Mutating a minibinder against a DUF2199 domain-containing protein

The target is a DUF2199 domain-containing protein from Actinomycetes.

Target sequence: MTDLVQLKFKRNRGWPWPEVSFGLTPMYGEDGWCHACGVPNGPQTGSLVLQRKSMRPEGGWVPYWHYDSPCVGEKAADAIRGRFAVELREVQWHASSPGRAFQILIPVVGERWFAPEGLEKKGLEHHGRAGAQCADCGVWRWVPLDFGILPPMIDPGILAGHDVAASPEWFGDGLMAFRQWLMNPELAAIIAEASPRDFVVKKPVELTGAEGTDPVWHPGGGSS

Starting binder: MEFTLEEVLELLYNMPSKRFAKIMEKMNKSSDDSDEIDDIFALFHDIWFGYRFFGELPDIEEYIEDYGVSEETLLKVANEYFQ

A model of the two together, with the target as the first chain:
Amino acid sequence: MTDLVQLKFKRNRGWPWPEVSFGLTPMYGEDGWCHACGVPNGPQTGSLVLQRKSMRPEGGWVPYWHYDSPCVGEKAADAIRGRFAVELREVQWHASSPGRAFQILIPVVGERWFAPEGLEKKGLEHHGRAGAQCADCGVWRWVPLDFGILPPMIDPGILAGHDVAASPEWFGDGLMAFRQWLMNPELAAIIAEASPRDFVVKKPVELTGAEGTDPVWHPGGGSS
Amino acid sequence: MEFTLEEVLELLYNMPSKRFAKIMEKMNKSSDDSDEIDDIFALFHDIWFGYRFFGELPDIEEYIEDYGVSEETLLKVANEYFQ
């Protein structure tokens, strides 16, 4: 395992339940997440619960609101199980099940992926702001930035030996919080081939730095 | 006022995440569980998220074709929920 890749999703599927907590309470317990910012207090101890609404649990997808919780259907889960060092946790369904599905649990790896000054620079360039500290829990969240925009990782060597890895840094705003995540390229290919309209496999920032020059647009900037 | 497709894009580009979350919550609480309405909100989310978080400039007509939704119904939904 030398080079993890981004499995960049282009579409989301699967609405978390219950809606009042955007699915966080079943995943973390009522006291297990900050009700001001959505950041969990600790590891996921329960299940992602999805609504069956418009769900065909086949291939791969990323649920709404849980942008670091990729899911796979049973066929893809069978292709993954035993081949990669990943934990699969069965998705629960609000009401009757449309079929079996599994969340890929992505562990946090390392203590810092990006230099804070690099994240600040990119956030200001692309969104006009760097991030915010939650007034209630004190956790800092950077503005969301795609891997094509993110600064280079400080030490990509920390990823060695992992099939999946999530950043220690939090990104988001409002009740939305997520980590950056990377995965084994063979694993990414299984998911992307199962859902080829939903994903693109991309190399990390040092190999994709030119892609991080996409046009920047901000809400309220002159033309809006 | 009735929105054009261009106006729907502009609303999504300017929409704060808190407002978008409230719109999605309102839609999810609706008793109207039409597959097309669900696909329209998936389209709105994907445009909003892709632009906001990845800096992507979407082709809304390409999204309409890919999701297989009616432009007429999409605009009706936007007029109902984005006011």
């Amino acid at each position: 395992m030398t080079d993890l890749v981004q499995l960049k999703f282009k579409r989301n599927r699967g609405w978390p339940w219950p809606e009042v907590s955007f699915g966080l309470t079943p995943m973390y317990g009522e006291d297990g997440w900050c009700h001001a910012c959505g950041v969990p207090n600790g590891p996921q101890t329960g299940s992602l619960v999805l609504q069956r609404k418009s769900m065909r649990p086949e291939g791969g997808w990323v649920p709404y609101w849980h942008y670091d919780s990729p899911c796979v259907g049973e066929k893809a889960a069978d292709a993954i199980r035993g081949r990669f060092a990943v934990e699969l946790r069965e998705v629960q369904w609000h009401a009757s099940s449309p079929g079996r599905a599994f969340q890929i649990l992505i562990p946090v790896v390392g203590e810092r992926w990006f230099a804070p000054e690099g994240l600040e620079k990119k956030g200001l360039e692309h969104h006009g702001r760097a991030g915010a500290q939650c007034a209630d829990c004190g956790v800092w969240r950077w503005v969301p930035l795609d891997f094509g925009i993110l600064p280079p990782m400080i030490d990509p060597g920390i990823l060695a030996g992992h099939d999946v890895a999530a950043s220690p840094e939090w990104f988001g705003d409002g009740l939305m919080a997520f980590r950056q995540w990377l995965m084994n390229p063979e694993l990414a290919a299984i998911i992307a081939e199962a859902s080829p309209r939903d994903f693109v496999v991309k190399k990390p920032v040092e190999l994709t730095g030119a892609e991080g020059t996409d046009p920047v647009w901000h809400p309220g900037g002159g033309s809006s | 006022m009735e929105f054009t497709l261009e106006e729907v894009l502009e609303l999504l580009y300017n929409m704060p995440s808190k407002r978008f979350a409230k719109i999605m919550e309102k839609m999810n609480k609706s008793s109207d569980d039409s597959d097309e309405i669900d696909d329209i909100f998936a389209l709105f989310h994907d445009i909003w998220f892709g632009y906001r978080f990845f800096g992507e400039l979407p082709d809304i007509e390409e999204y309409i074709e890919d999701y297989g939704v009616s432009e007429e119904t999409l605009l009706k939904v936007a007029n109902e929920y984005f006011q």

All structures and shifts in binding described here are computed predictions, and none has been checked by experiment.

Trial 1 makes the binder mutations D38Q and W48F in helix 3. D38 hydrogen-bonds to target S54, and W48 grazes target Y67 and M176. The result is a predicted loss, so the starting binder remains the parent sequence. The variant cannot be placed reliably on the target, leaving the cause open.

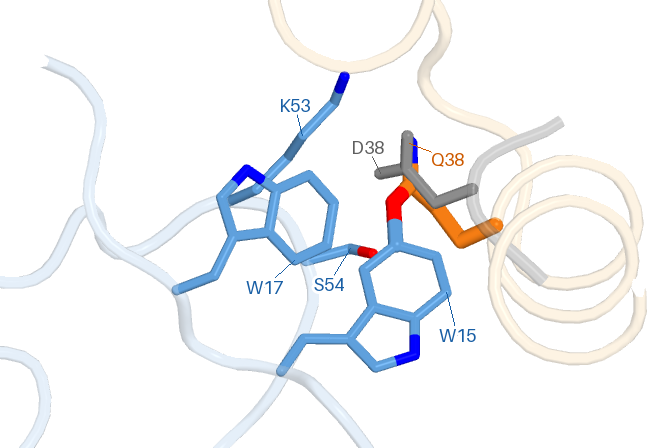
D38Q is shown with the old side chain gray, the new one orange, and target W15, W17, K53 and S54 blue. Here and below, any dashes link polar atoms that lie close in one sampled model; a bond that most other predictions lack is treated as absent in the text.

Trial 2 pairs Y13M, at a helix 1 position without lasting contact, with N28D in helix 2, where the asparagine rests against target W15. The variant comes out behind in the prediction. A charge beside tryptophan may be unwelcome, but there is no dependable bound structure to support that guess.

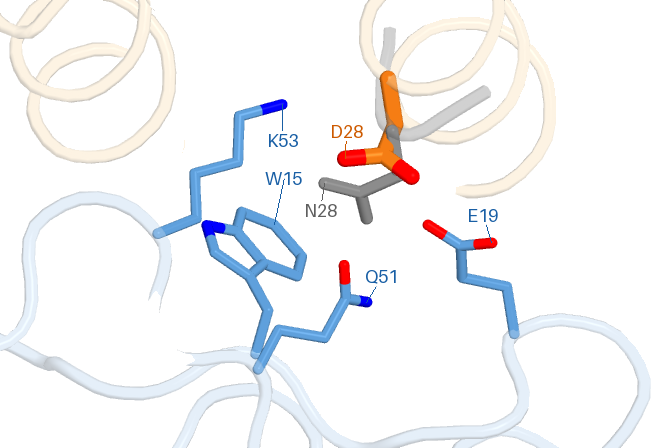
N28D is overlaid on the earlier design's pose, near target W15, E19, Q51 and K53.

Trial 3 combines N28M with R52W. N28 lies against target W15, while R52, in helix 3, sits near the similarly charged target R129. Predicted affinity is essentially unchanged, and the parent sequence stays. The binder shifts, with M28 still on target W15 and W52 against target H127. Removing the repulsion is apparently not enough in this combination.

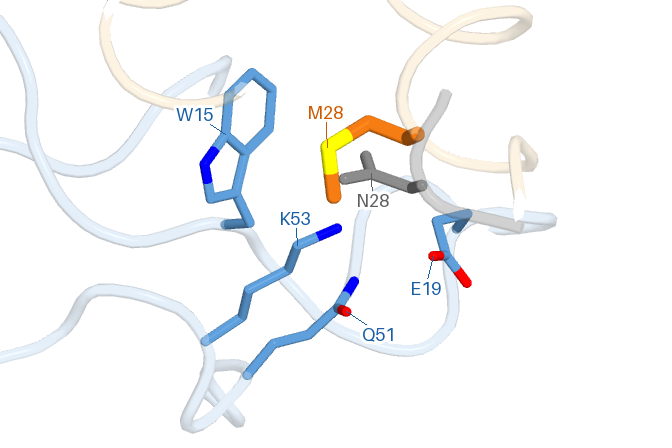
N28M appears with target W15, E19, Q51 and K53.

Trial 4 makes A21M and R52I. A21, in helix 2, touches target F22 and W65, and R52 neighbors target R129. This is a predicted gain, and both mutations enter the parent sequence. In a shifted pose, M21 keeps the alanine's partners and also reaches target L175 and M176, while the I52 backbone hydrogen-bonds to target H127. The long, flexible methionine probably fills a hydrophobic space, although the two mutations cannot be credited separately.

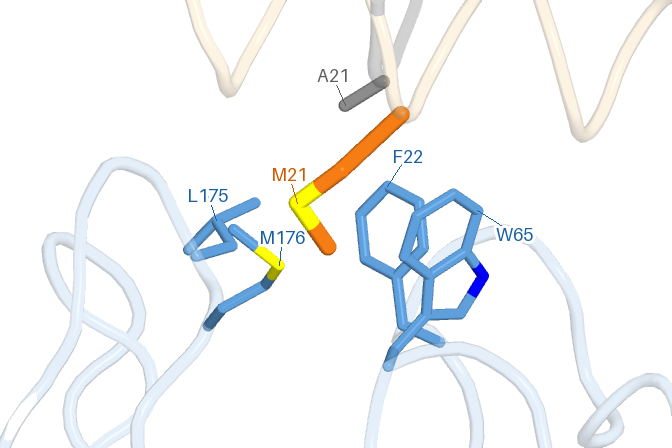
A21M is drawn among target F22, W65, L175 and M176.

Trial 5 introduces P16S and G55R at loop positions with no persistent target contact. The pair is expected to reduce affinity. R55 hydrogen-bonds to the backbone of target H126, but binder S17 and S31 lose their bonds to target D173 and K53, respectively. Proline and glycine often set loop shape, so replacing them may displace other residues.

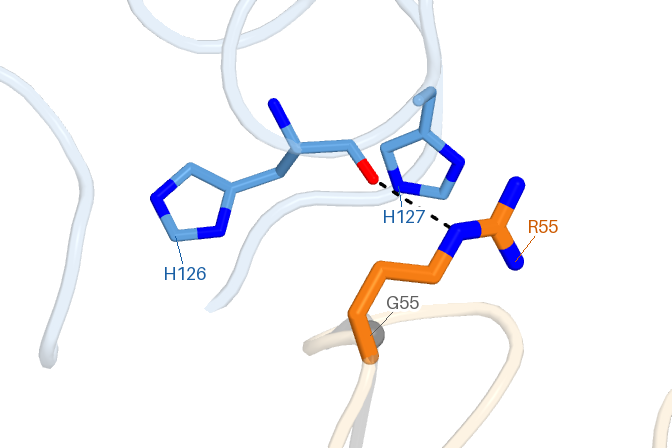
G55R is shown beside target H126 and H127.

Trial 6 tests E25W and F41G. E25, in helix 2, lies against target W15, E19 and F22 and hydrogen-bonds to target W65; F41, in helix 3, also meets W15. The predicted loss is large. W25 touches target P16 and E19 without the hydrogen bond, and G41 only brushes target Y64. Stripping away both a polar anchor and the packing around W15 is the likely cost.

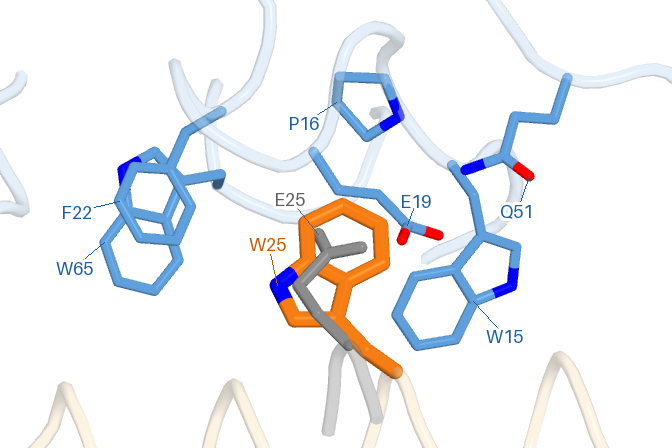
E25W appears with target W15, P16, E19, F22 and W65.

Trial 7 makes M24L in helix 2 and F54T in helix 3. M24 nestles among target W15, Y64 and W65, and F54 leans on target D146. By the model, this variant is far less likely to bind. L24 keeps the same partners, whereas T54 leaves D146 and just skims target H126 and H127. The missing ring is a plausible cause, though branched leucine may also fit less well.

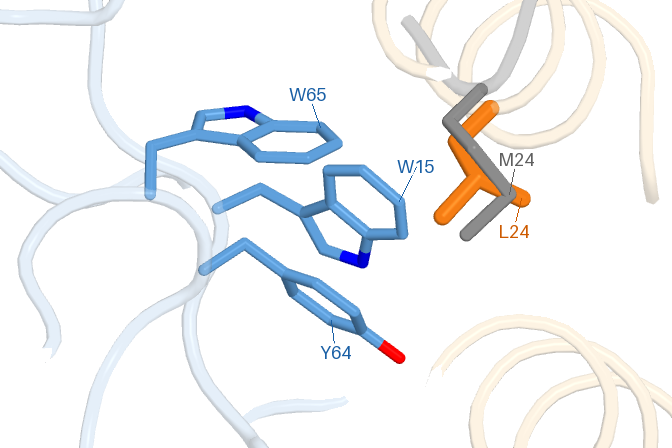
M24L is drawn with target W15, Y64 and W65.

Trial 8 brings the loop mutations S31K and F82L. S31 hydrogen-bonds to target K53 through its backbone and side chain, while F82 has no regular target partner. The variant falls behind in the prediction. K31 hardly reaches target K53, suggesting a penalty for trading hydrogen bonds for a like charge.

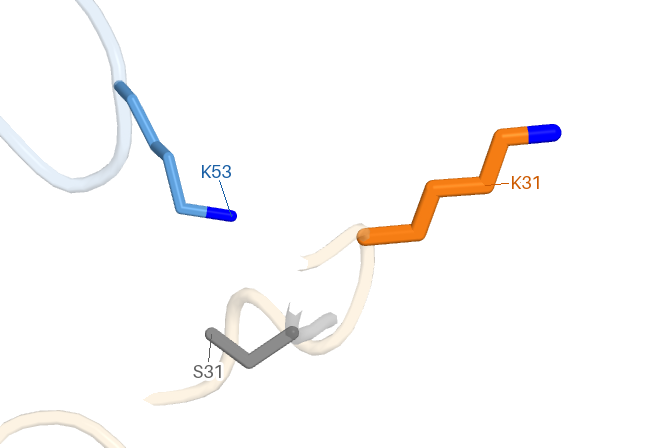
S31K is shown near target K53, with the old binder superimposed on the new pose.

Trial 9 combines S17Y and D33W. S17, in helix 2, hydrogen-bonds to target D173; loop residue D33 touches target K53 and bonds to target S54. These mutations are expected to reduce affinity sharply. Y17 instead meets target G174, L175 and M176, while binder M21 loses the latter two. W33 keeps its neighbors but not the hydrogen bonds. Bulky rings seem poor substitutes for these small polar residues.

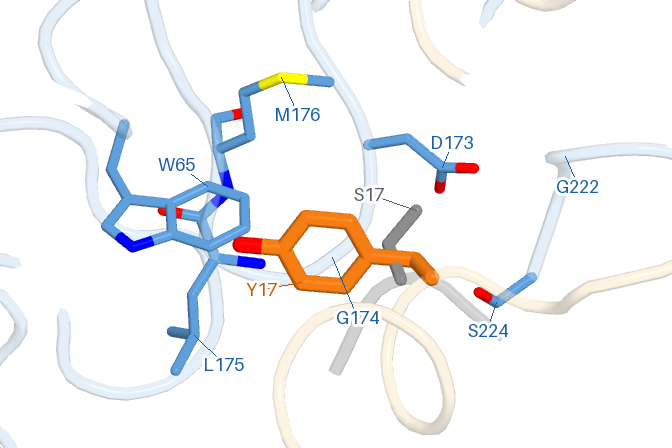
S17Y appears beside target W65, D173, G174, L175 and M176.

Trial 10 makes M21L and K29R in helix 2. M21 contacts target F22, W65, L175 and M176, and K29 grazes target E19. A large predicted loss follows. L21 no longer reaches M176, R29 finds no stable partner, and binder K18 leaves target G174. Methionine's reach probably matters, in keeping with trial 4, but K29R may contribute.

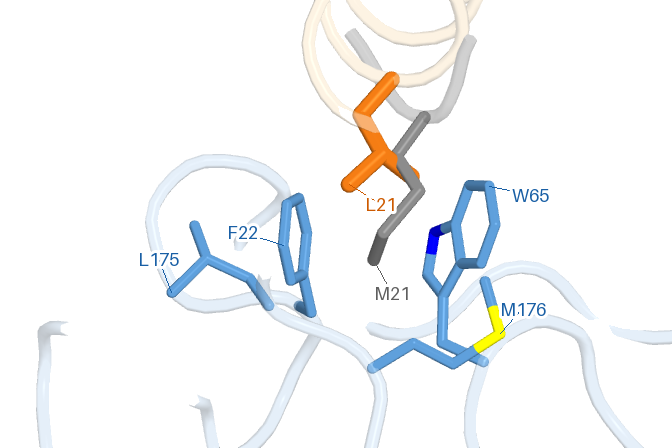
M21L is drawn among target F22, W65, L175 and M176.

Trial 11 alters helix 4 with D66E and Y67H. Both old residues engage target R11, D66 by a backbone hydrogen bond and binder Y67 by packing. The model finds this variant less likely to bind. H67 stays against R11, but E66 loses the bond and only brushes target R197. Hydrogen bonds to target K53 and S54 also disappear, so the disturbance may spread beyond this helix.

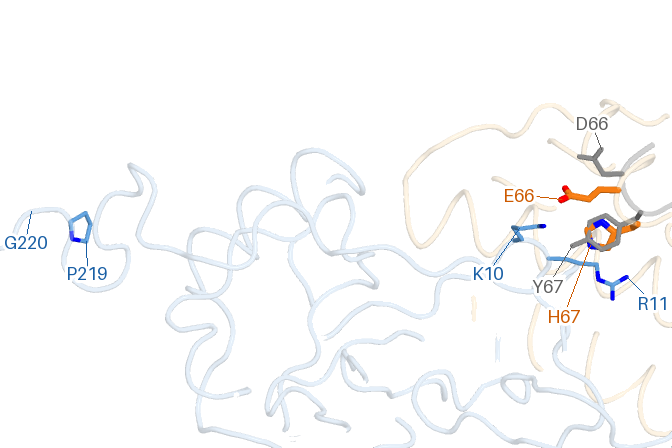
D66E and Y67H are shown with target K10, R11, P219 and G220.

Trial 12 makes D38Q and D39Q in helix 3. D38 hydrogen-bonds to target S54, and D39 scarcely meets target R11. The pair is expected to enhance affinity and joins the parent sequence. Q38 hydrogen-bonds to target W15 and rests on target K53, while Q39 bonds to R11. The longer glutamines seem to reach partners that the aspartates miss. D38Q also featured in trial 1, so that predicted loss may reflect W48F or the different background.

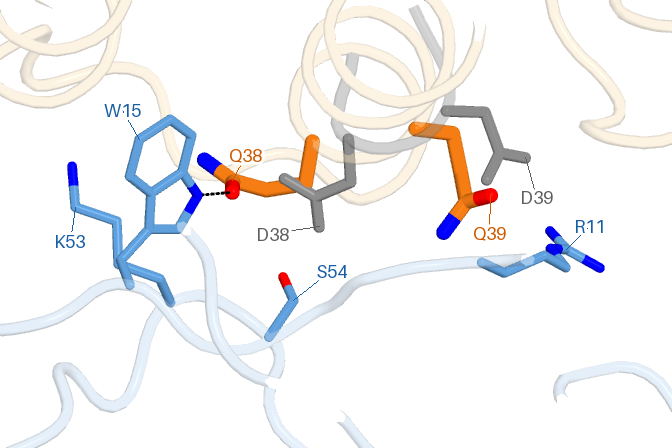
D38Q and D39Q appear with target R11, W15, K53 and S54.

Trial 13 tests H45Y and F53I in helix 3. H45 sits among target N12, Y64, W65 and Y67, hydrogen-bonding to the last. F53 covers target P144 and F178 and shares a backbone hydrogen bond with target D146. The variant comes out far behind in the prediction. Y45 leaves target Y67 and bonds to the W65 backbone, while I53 keeps its packing partners but loses its bond. Tyrosine may be too large for the histidine's site.

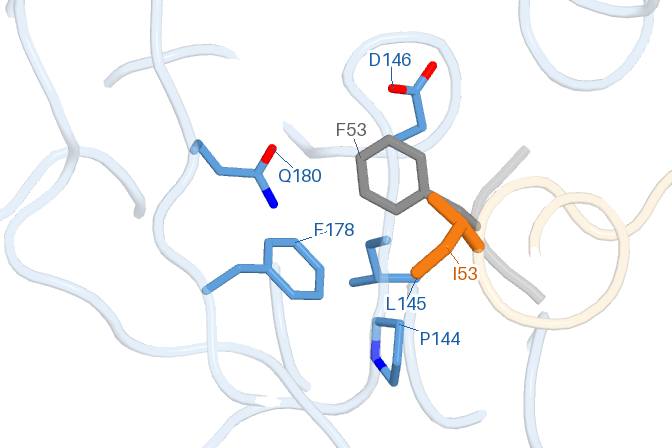
F53I is drawn beside target P144, L145, D146 and F178.

Trial 14 pairs N14D with P16V. N14, in helix 1, touches target G220, and P16 makes no consistent contact. The prediction is a large loss, with no trustworthy bound arrangement to explain it. As in trial 5, the proline may be needed to shape the turn into helix 2.

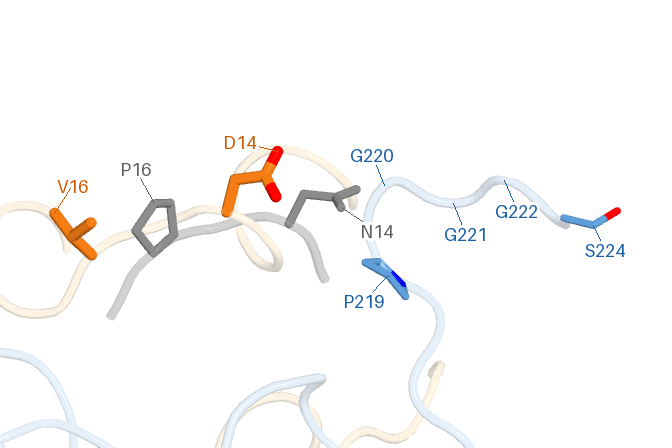
N14D and P16V are shown near target P219, G220, G221 and G222.

Trial 15 introduces M24Y and H45F. In the present parent sequence, M24 contacts target W15 and W65, and H45 bonds to target Y67. Affinity is expected to fall steeply. The binder shifts: Y24 bonds to target Q51 but leaves W65, and F45 gains target W15 but loses N12 and Y67. Phenylalanine cannot supply histidine's hydrogen bond, which is probably part of the reason.

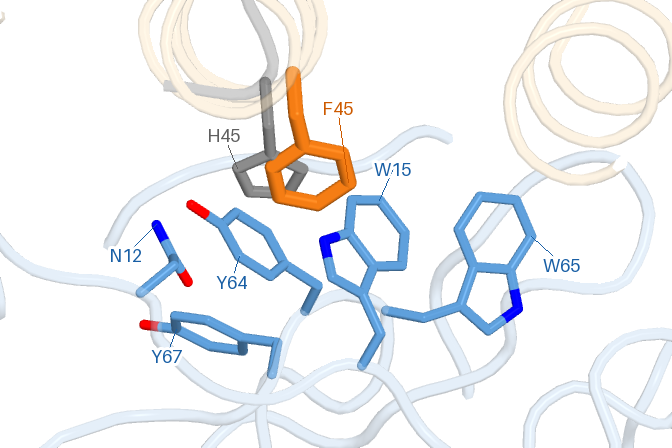
H45F appears among target N12, W15, Y64, W65 and Y67.

Trial 16 makes M24F, again replacing the methionine against target W15 and W65, and L57S, at a loop position without sustained contact. The outcome is a predicted loss. F24 settles against target W17, Y64 and W65 as the binder moves, and binder N28 and Q38 lose their hold on target W15. A rigid ring may force a rearrangement that methionine avoids.

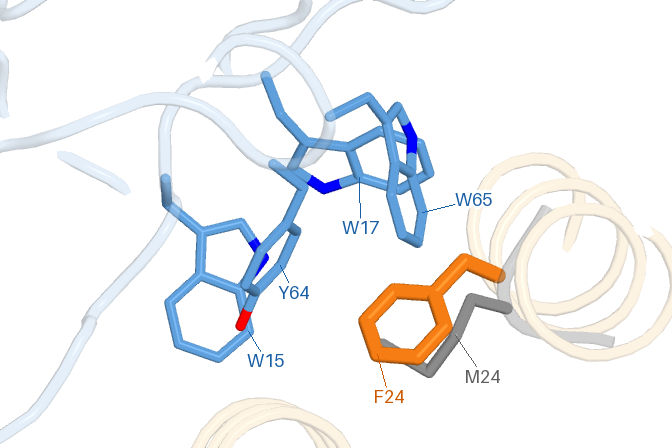
M24F is drawn with target W15, W17, Y64 and W65.

Trial 17 combines H45Y with I52Y. H45 hydrogen-bonds to target Y67, and the I52 backbone to target H127. The variant is less likely to bind, by the model. In a shifted pose, Y45 bonds to the backbone of target W65 and Y52 to target D173, while binder M24 and N28 leave target W15. The new bonds apparently do not repay the contacts they displace.

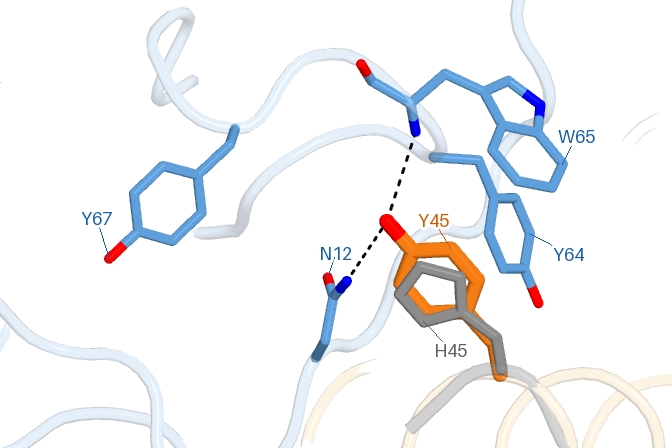
H45Y is shown with target N12, Y64, W65 and Y67.

The best design is therefore that of trial 12, carrying A21M, D38Q, D39Q and R52I. It comes out far ahead of the starting binder in the prediction, with a confidently modelled interface.

Final binder: MEFTLEEVLELLYNMPSKRFMKIMEKMNKSSDDSDEIQQIFALFHDIWFGYIFFGELPDIEEYIEDYGVSEETLLKVANEYFQ

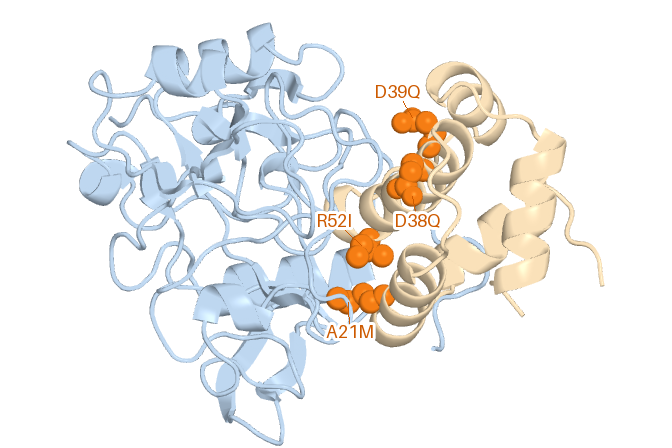
The whole final complex shows the target in pale blue, the binder in pale orange, and side chains that differ from the start as orange spheres.

For this target, the predictions favor flexible hydrophobic side chains on helix 2: M21 reaching across target F22, W65, L175 and M176, and M24 against target W15 and W65. On helix 3 they favor H45 bonded to target Y67, glutamines at 38 and 39 reaching target W15 and R11, isoleucine at 52, and the rings of F41, F53 and F54. Polar S17, E25 and D33 add hydrogen bonds to target D173, W65 and S54, respectively.

They disfavor leucine in place of either methionine, aromatic rings at 17, 24, 25 or 33, larger rings at 45, lysine at 31 beside target K53, and replacement of P16. Because the mutations all came in pairs, each preference is an inference, best supported at positions 24 and 45, where every variant tried comes out behind in the prediction.